Mutating a minibinder against a Xanthomonadaceae DUF2384 protein

The target was a DUF2384 domain-containing protein from Xanthomonadaceae, and the binder was a helical miniprotein of 92 residues.

Target sequence: MSDRDDWDRFVAAIATEWVDNPTTRKILQLTSDKDLAMAIWACLRSQSLEWMQRAVPVLDGARPIDMLSSESAKDKLRWVLISNPWW

Starting binder: SPLTEKERKEWIRLLKEGGKEFDELFEKVKDSLPDKIFAKAIRIENQPEYLVDLALEPEFPPDIEKYKKKLEELLKEEKEIIEILKKALAKQ

Here is the predicted structure of the unmutated complex.
């Protein structure tokens, strides 16, 4: 799964941006997935929690928080995060 | 699309041409890149297709100025990284 190797390498590159604060603790609590939490923080920062609960057009209107139920749904979320969508 | 027809066609062309060159170079050298360059490059690789899709929608995103700014930033960053990728390829 070459896309997953790219994801793991991306996460490794941005892992040093992770910090412990009330926002990142909540992201980790909601995702229960440290790698995903780090990517969300790296991409969205102070807007992370709002973004996770917002209907996102690139996800066909799904909320990121509702995409955590399967690896397939999480793979779509991973792709969105690597793409750095501003929308 | 709130872009003029000429602007829309030109921006789609630039995104597709730049994206194609970028993807070809990146695939050839990505295993040898420093991780920080890899992280910047992988974000750029996925954006042109996304921005083309947005430009083709009947209803453009509500914030046209944000789209234009993102497009300009992407094209600039893409050029910068392409030069890095070309140098990495020449070393192989």
């Amino acid at each position: 799964m070459s896309d997953r190797d790219d994801w793991d390498r991306f996460v490794a590159a941005i892992a040093t941006e992770w910090v412990d604060n009330p926002t990142t603790r909540k992201i980790l609590q909601l995702t229960s997935d440290k790698d995903l939490a780090m990517a969300i923080w790296a991409c969205l920062r102070s807007q992370s929690l709002e973004w996770m609960q917002r209907a996102v057009p690139v996800l066909d209107g799904a909320r990121p928080i509702d995409m955590l139920s399967s690896e397939s749904a999480k793979d779509k979320l991973r792709w969105v995060l690597i793409s750095n969508p501003w929308w | 699309s709130p872009l003029t027809e000429k602007e829309r066609k030109e921006w789609i062309r630039l995104l597709k041409e730049g994206g194609k060159e970028f993807d070809e170079l990146f695939e050839k050298v990505k295993d040898s890149l420093p991780d920080k360059i890899f992280a910047k490059a992988i974000r750029i690789e996925n954006q042109p297709e996304y921005l083309v899709d947005l430009a083709l929608e009947p209803e453009f995103p509500p914030d046209i100025e944000k789209y234009k700014k993102k497009l300009e930033e992407l094209l600039k960053e893409e050029k910068e990284i392409i030069e890095i990728l070309k140098k990495a390829l020449a070393k192989q």

The site on the target combined a helical face bearing Asp6, Arg9, Phe10 and Ala13, a stretch running from Trp79 out into a loop ending at Trp87, and another loop at Pro57 and Val58. The binder met it mainly with its second helix. A script chose the mutations, and each mutant was compared with the best so far, the working design. Nothing was tested at the bench, so all structures and effects on binding here are predictions.

The first mutant was I42L/Y50W, both in the binder's second helix. Ile42 had rested against target Asp6 and Ile82, and Tyr50 against target Val58 and Pro85. Predicted binding was essentially unchanged, and neither mutation was kept. Leucine made the same contacts, while tryptophan traded Pro85 for target Trp79, Ser83 and Asn84, apparently to no net benefit.

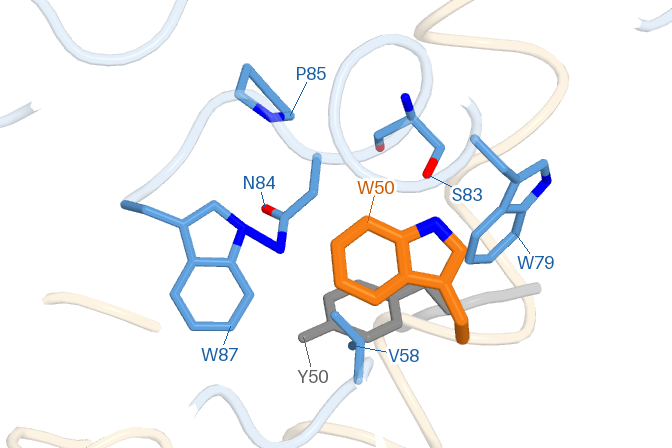
Y50W near target Val58, Trp79 and Pro85, with the old side chain gray, the new one orange and target residues blue. Each close-up shows one of several predicted models, with close polar atoms joined by dashes; the text follows the consensus of the predictions, so the two can differ.

D31Q/R43E changed binder Asp31, which grazed target Arg9, and binder Arg43, which lay against target Phe10. The mutant ranked worse and could not be placed reliably on the target. Reversing the charge at 43 may have been responsible, though the two mutations were not separated.

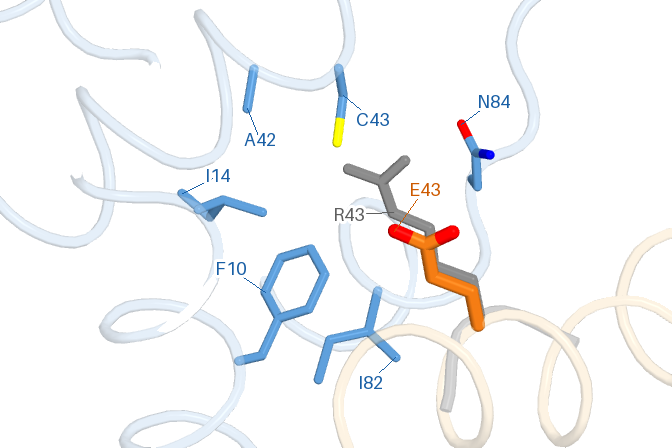
R43E beside target Phe10, Ile82 and Asn84.

P61D/K70H replaced a loop proline that brushed target Trp86 and a third-helix lysine that leaned on the same ring. It ranked about the same and was set aside. Binder His70 and Phe60 reached target Trp87, but binder Leu54 and Tyr67 left Trp86, suggesting an even exchange.

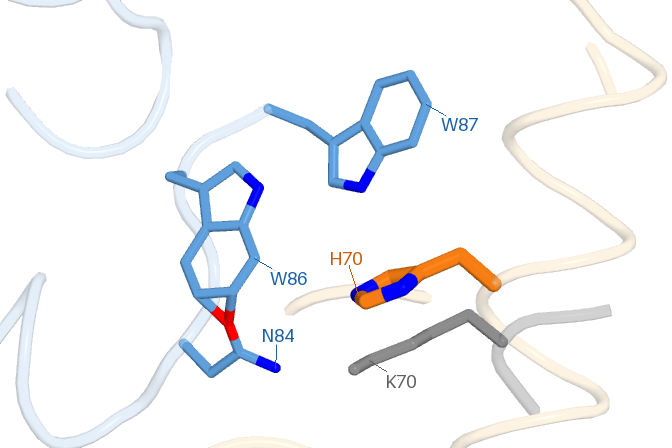
K70H with target Asn84, Trp86 and Trp87.

I42P/Y50L returned to the isoleucine on target Asp6 and Ile82 and the tyrosine on target Val58 and Pro85. The calculation disfavored it and found no convincing bound arrangement. Proline cannot donate a backbone hydrogen bond, so it plausibly disturbed the main binding helix; losing the aromatic ring may also have mattered.

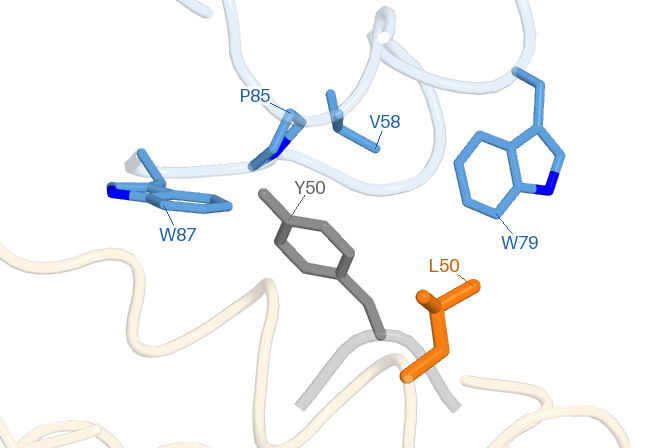
Y50L laid onto the earlier design's pose, near target Val58, Trp79 and Pro85.

In K30M/L51K, the original first-helix lysine formed a salt bridge with target Asp6 and a backbone hydrogen bond to target Arg9, while the leucine only skimmed target Trp86. Predicted binding was reduced, and the docking became uncertain. Either removing the charge pair or putting a charge beside a hydrophobic patch could explain this.

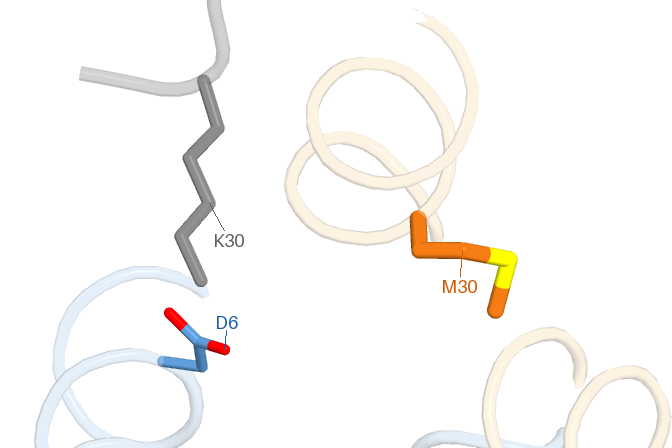
K30M laid onto the earlier design's pose, beside target Asp6.

N46H changed a single second-helix residue that touched target Ser83. It ranked far better and became the working design. His46 covered target Ile82 as well as Ser83. Binder Arg43 gained hydrogen bonds to the backbone of target Leu81 and Trp87, and binder Gln47 met target Pro85, although binder Ile42 and Tyr67 gave up some packing. The flat, larger imidazole probably fitted this surface better and helped seat its neighbors.

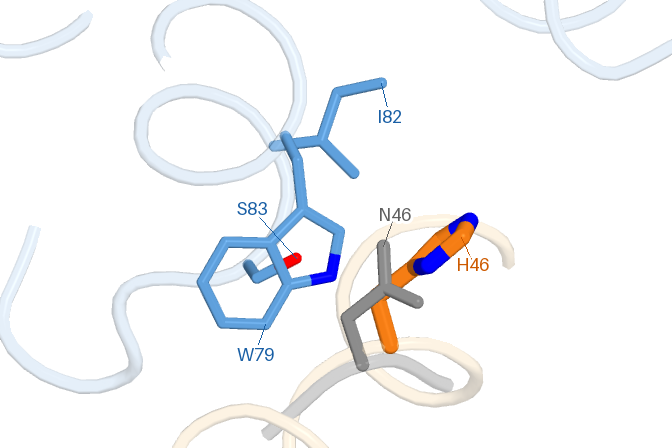
N46H with target Trp79, Ile82 and Ser83.

P34S/A39I altered a loop proline at the fringe of target Arg9 and a second-helix alanine just within reach of target Phe10 and Ala13. This was a poorer predicted binder. Ile39 pressed against Phe10 and Ala13, but binder Arg43 lost Phe10 and its hydrogen bond to target Trp87, as though crowded out.

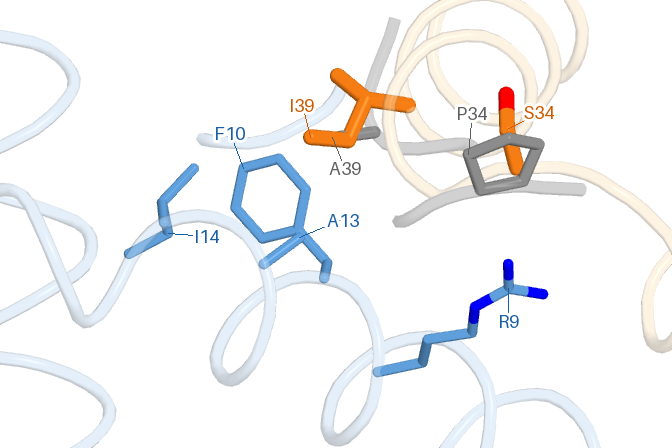
A39I and P34S near target Arg9, Phe10 and Ala13.

T4S/E57L changed two binder loop residues. Thr4 had no lasting target contact, and Glu57 sat near the similarly charged target Asp60. Predicted binding improved, and both mutations were carried forward. Leu57 settled on target Pro57 while Ser4 stayed out of contact, so the likely gain was from replacing repulsion with nonpolar packing.

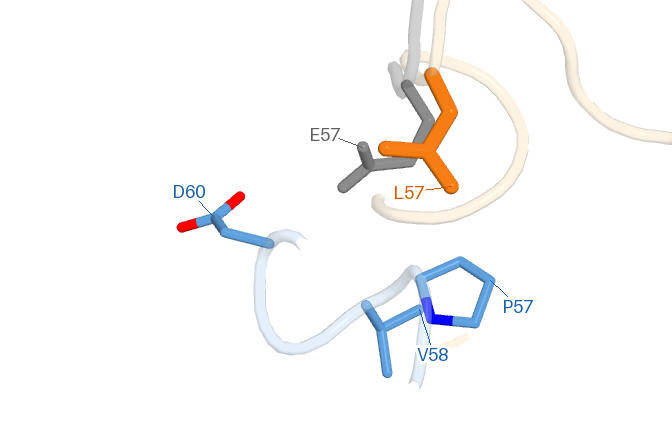
E57L beside target Pro57, Val58 and Asp60.

R43Q/L57E removed that leucine from target Pro57 and replaced an arginine that now lay on target Phe10 and Ile82 and hydrogen-bonded to the backbone of Leu81 and Ile82. It ranked far worse. Gln43 kept the packing and the Leu81 bond but not the Ile82 bond, Glu57 found no stable partner, and binder Tyr50 lost its hydrogen bond to target Asn84. Both mutations may have contributed.

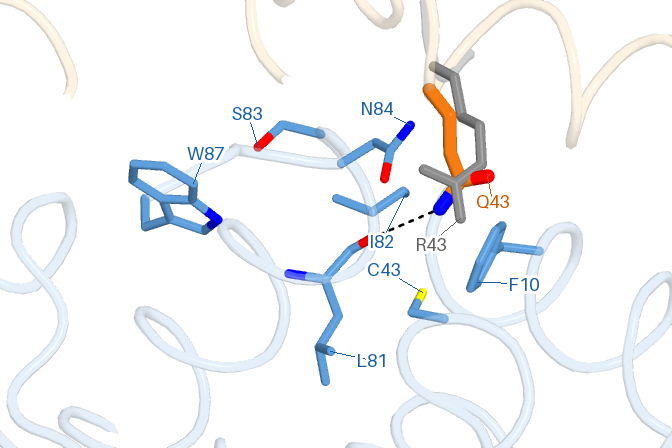
R43Q among target Phe10, Leu81, Ile82 and Asn84.

A39I was then made alone, enlarging the alanine that lightly touched target Phe10 and Ala13. The calculation strongly disfavored it. Ile39 contacted Ala13, but the binder shifted, and its Arg43 lost Phe10 and the backbone bonds to target Leu81 and Ile82. Alanine seemed useful for the room it left.

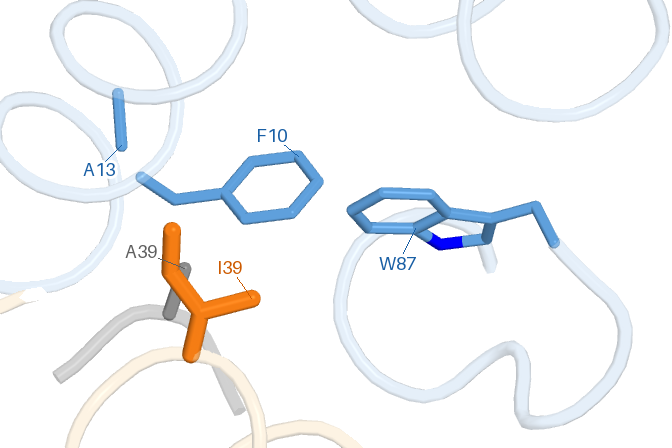
A39I with target Phe10, Ala13 and Trp87.

I42H/Y50R replaced an isoleucine now resting on target Asp6 and Phe10, and a tyrosine spread over target Val58, Trp79 and Ser83 through Pro85, with a hydrogen bond to Asn84. Predicted binding fell sharply, and no dependable placement emerged. These largely nonpolar patches probably suited the more polar replacements badly.

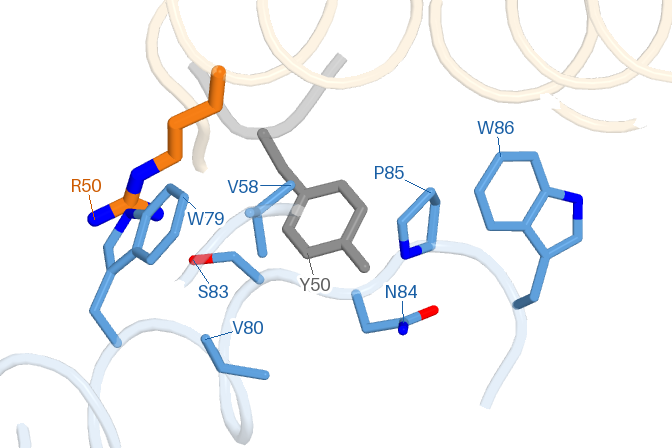
Y50R laid onto the earlier design's pose, near target Val58, Trp79, Asn84 and Pro85.

H46N/K70R changed the histidine lying on target Trp79, Ile82 and Ser83, and the lysine that ran along target Pro85 and Trp86 and hydrogen-bonded to the Pro85 backbone. The result was a far poorer predicted binder. Asn46 retained only Ser83, and Arg70 merely brushed target Asn84. This agreed with the earlier benefit of histidine, although losing the lysine's contacts may have added to the cost.

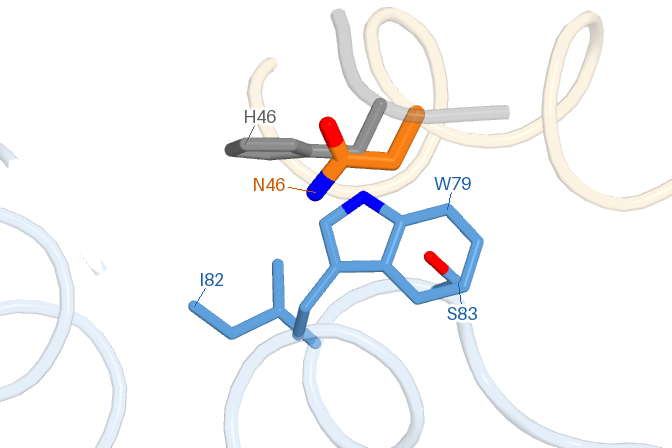
H46N with target Trp79, Ile82 and Ser83.

K6E/E49D paired a first-helix lysine that had no steady target contact with a second-helix glutamate that touched and hydrogen-bonded to target Trp79. It was favored by the calculation and became the working design. Glu6 made no lasting contact and the shorter Asp49 scarcely reached Trp79, so the contacts did not explain the gain.

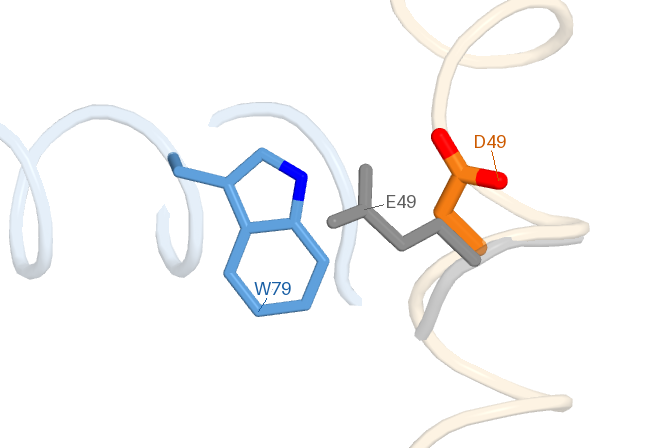
E49D beside target Trp79.

R43Y/L57R replaced the leucine on target Pro57 and the arginine whose backbone partners now included target Leu81, Ile82 and Asn84. It ranked far worse, with no trustworthy model of the complex. Tyrosine presumably could not reproduce arginine's spread of hydrogen bonds, and a charge at 57 may have suited the proline poorly.

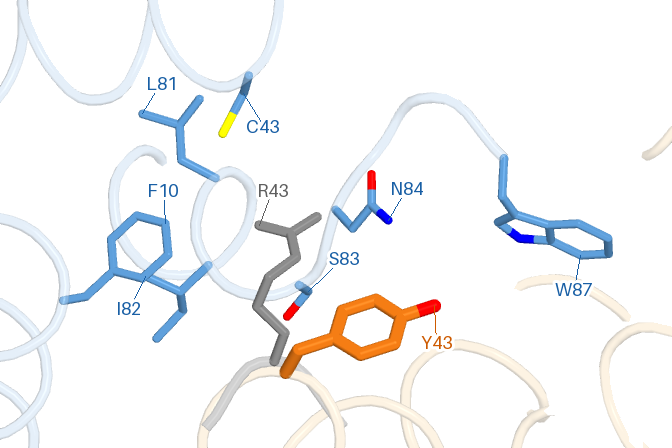
R43Y among target Phe10, Leu81, Ile82 and Asn84.

P34S/L51F changed the proline at the edge of target Arg9 and a second-helix leucine by now nestled against target Pro85 and Trp86. Predicted binding was greatly reduced. Ser34 grazed Arg9 as before, while Phe51 kept Pro85 but lost Trp86. The rigid ring may have fitted less well, though a loosened loop at 34 could not be excluded.

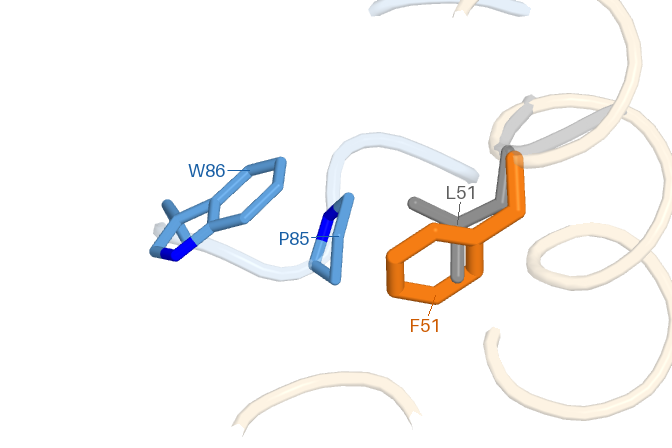
L51F beside target Pro85 and Trp86.

A39I/L51F enlarged both the alanine near target Phe10 and Ala13 and the leucine on target Pro85 and Trp86. It ranked worse. Ile39 engaged target Phe10, Ala13 and Ile14, but binder Arg43 lost its bond to target Asn84, and neither Phe51 nor binder Leu54 held Trp86. The added packing apparently did not cover those losses.

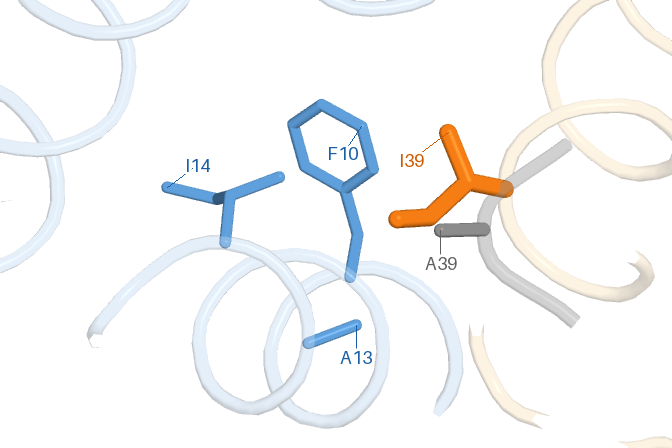
A39I with target Phe10, Ala13 and Ile14.

A39I/I82E combined the same alanine mutation with one at the binder's own Ile82, a third-helix residue without steady target contact. The calculation disfavored it. Ile39 again reached target Phe10, Ala13 and Ile14, and Glu82 stayed off the interface. Binder Phe38 moved from target Asp6 to Phe10 and binder Leu51 left target Pro85, hinting that bulk at 39 disturbed the helix's seating.

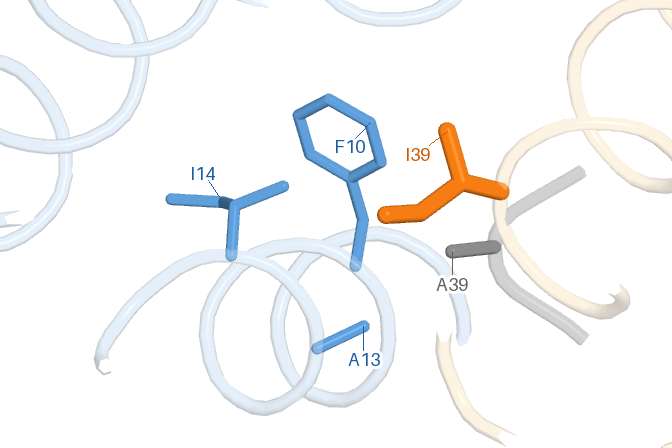
A39I near target Phe10, Ala13 and Ile14.

A55L enlarged a second-helix alanine that had no regular partner on the target. Predicted binding was about unchanged, and the working design stood. Leucine found no partner either, probably why it mattered little, although binder Gln47 slipped off target Ser83.

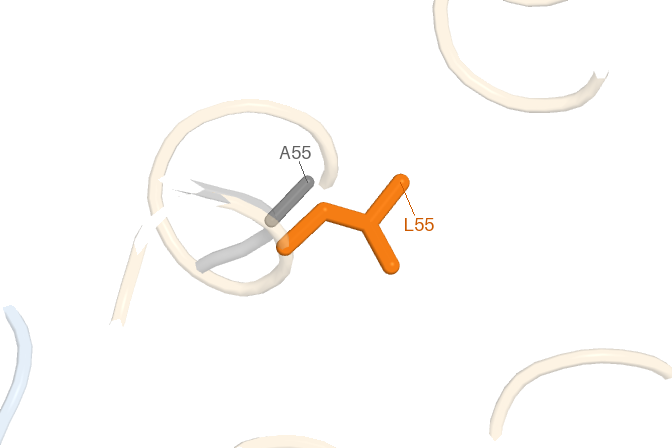
A55L, with no target residue close enough to draw.

L51F/P62Y changed the leucine on target Pro85 and Trp86 along with a loop proline that made no steady contact. It was a far poorer predicted binder. Phe51 again lost Trp86, Tyr62 stayed clear of the target, and binder Arg43 lost its bond to target Leu81. Phenylalanine at 51 was the likelier cause, though it was never tried alone.

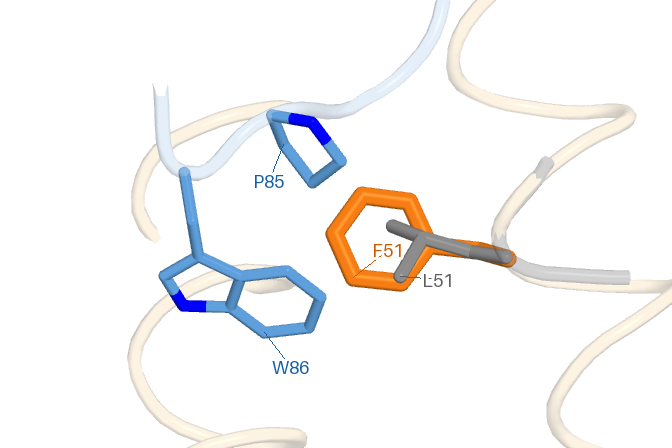
L51F with target Pro85 and Trp86.

The best design carried T4S/K6E/N46H/E49D/E57L. It ranked far better than the start, and its interface was predicted with confidence.

Final binder: SPLSEEERKEWIRLLKEGGKEFDELFEKVKDSLPDKIFAKAIRIEHQPDYLVDLALLPEFPPDIEKYKKKLEELLKEEKEIIEILKKALAKQ

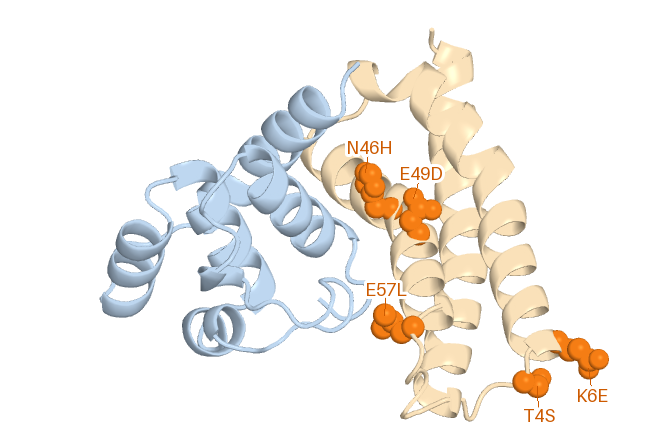
The final complex, with the target pale blue, the binder pale orange and side chains that differ from the start as orange spheres.

The predictions favored a binder whose second helix lay closely along the target's Trp79 to Trp86 stretch. Histidine at binder position 46, covering target Trp79, Ile82 and Ser83, had the clearest support. Paired mutations also pointed to arginine at 43 to hydrogen-bond with the target backbone, an aliphatic residue at 42, a large aromatic at 50, and leucines at 51 and 57 against the target's prolines. On the flanks, the favored design kept Lys30 paired with target Asp6 and Lys70 along target Pro85 and Trp86.

The calculation also preferred a small residue at binder position 39, where isoleucine gained local contacts yet always ranked lower. It disfavored mutants that replaced Arg43, put proline or histidine at 42, put phenylalanine or lysine at 51, or returned a charge to 57. Added bulk was best avoided wherever it was predicted to cost the backbone hydrogen bonds or the packing on target Trp86.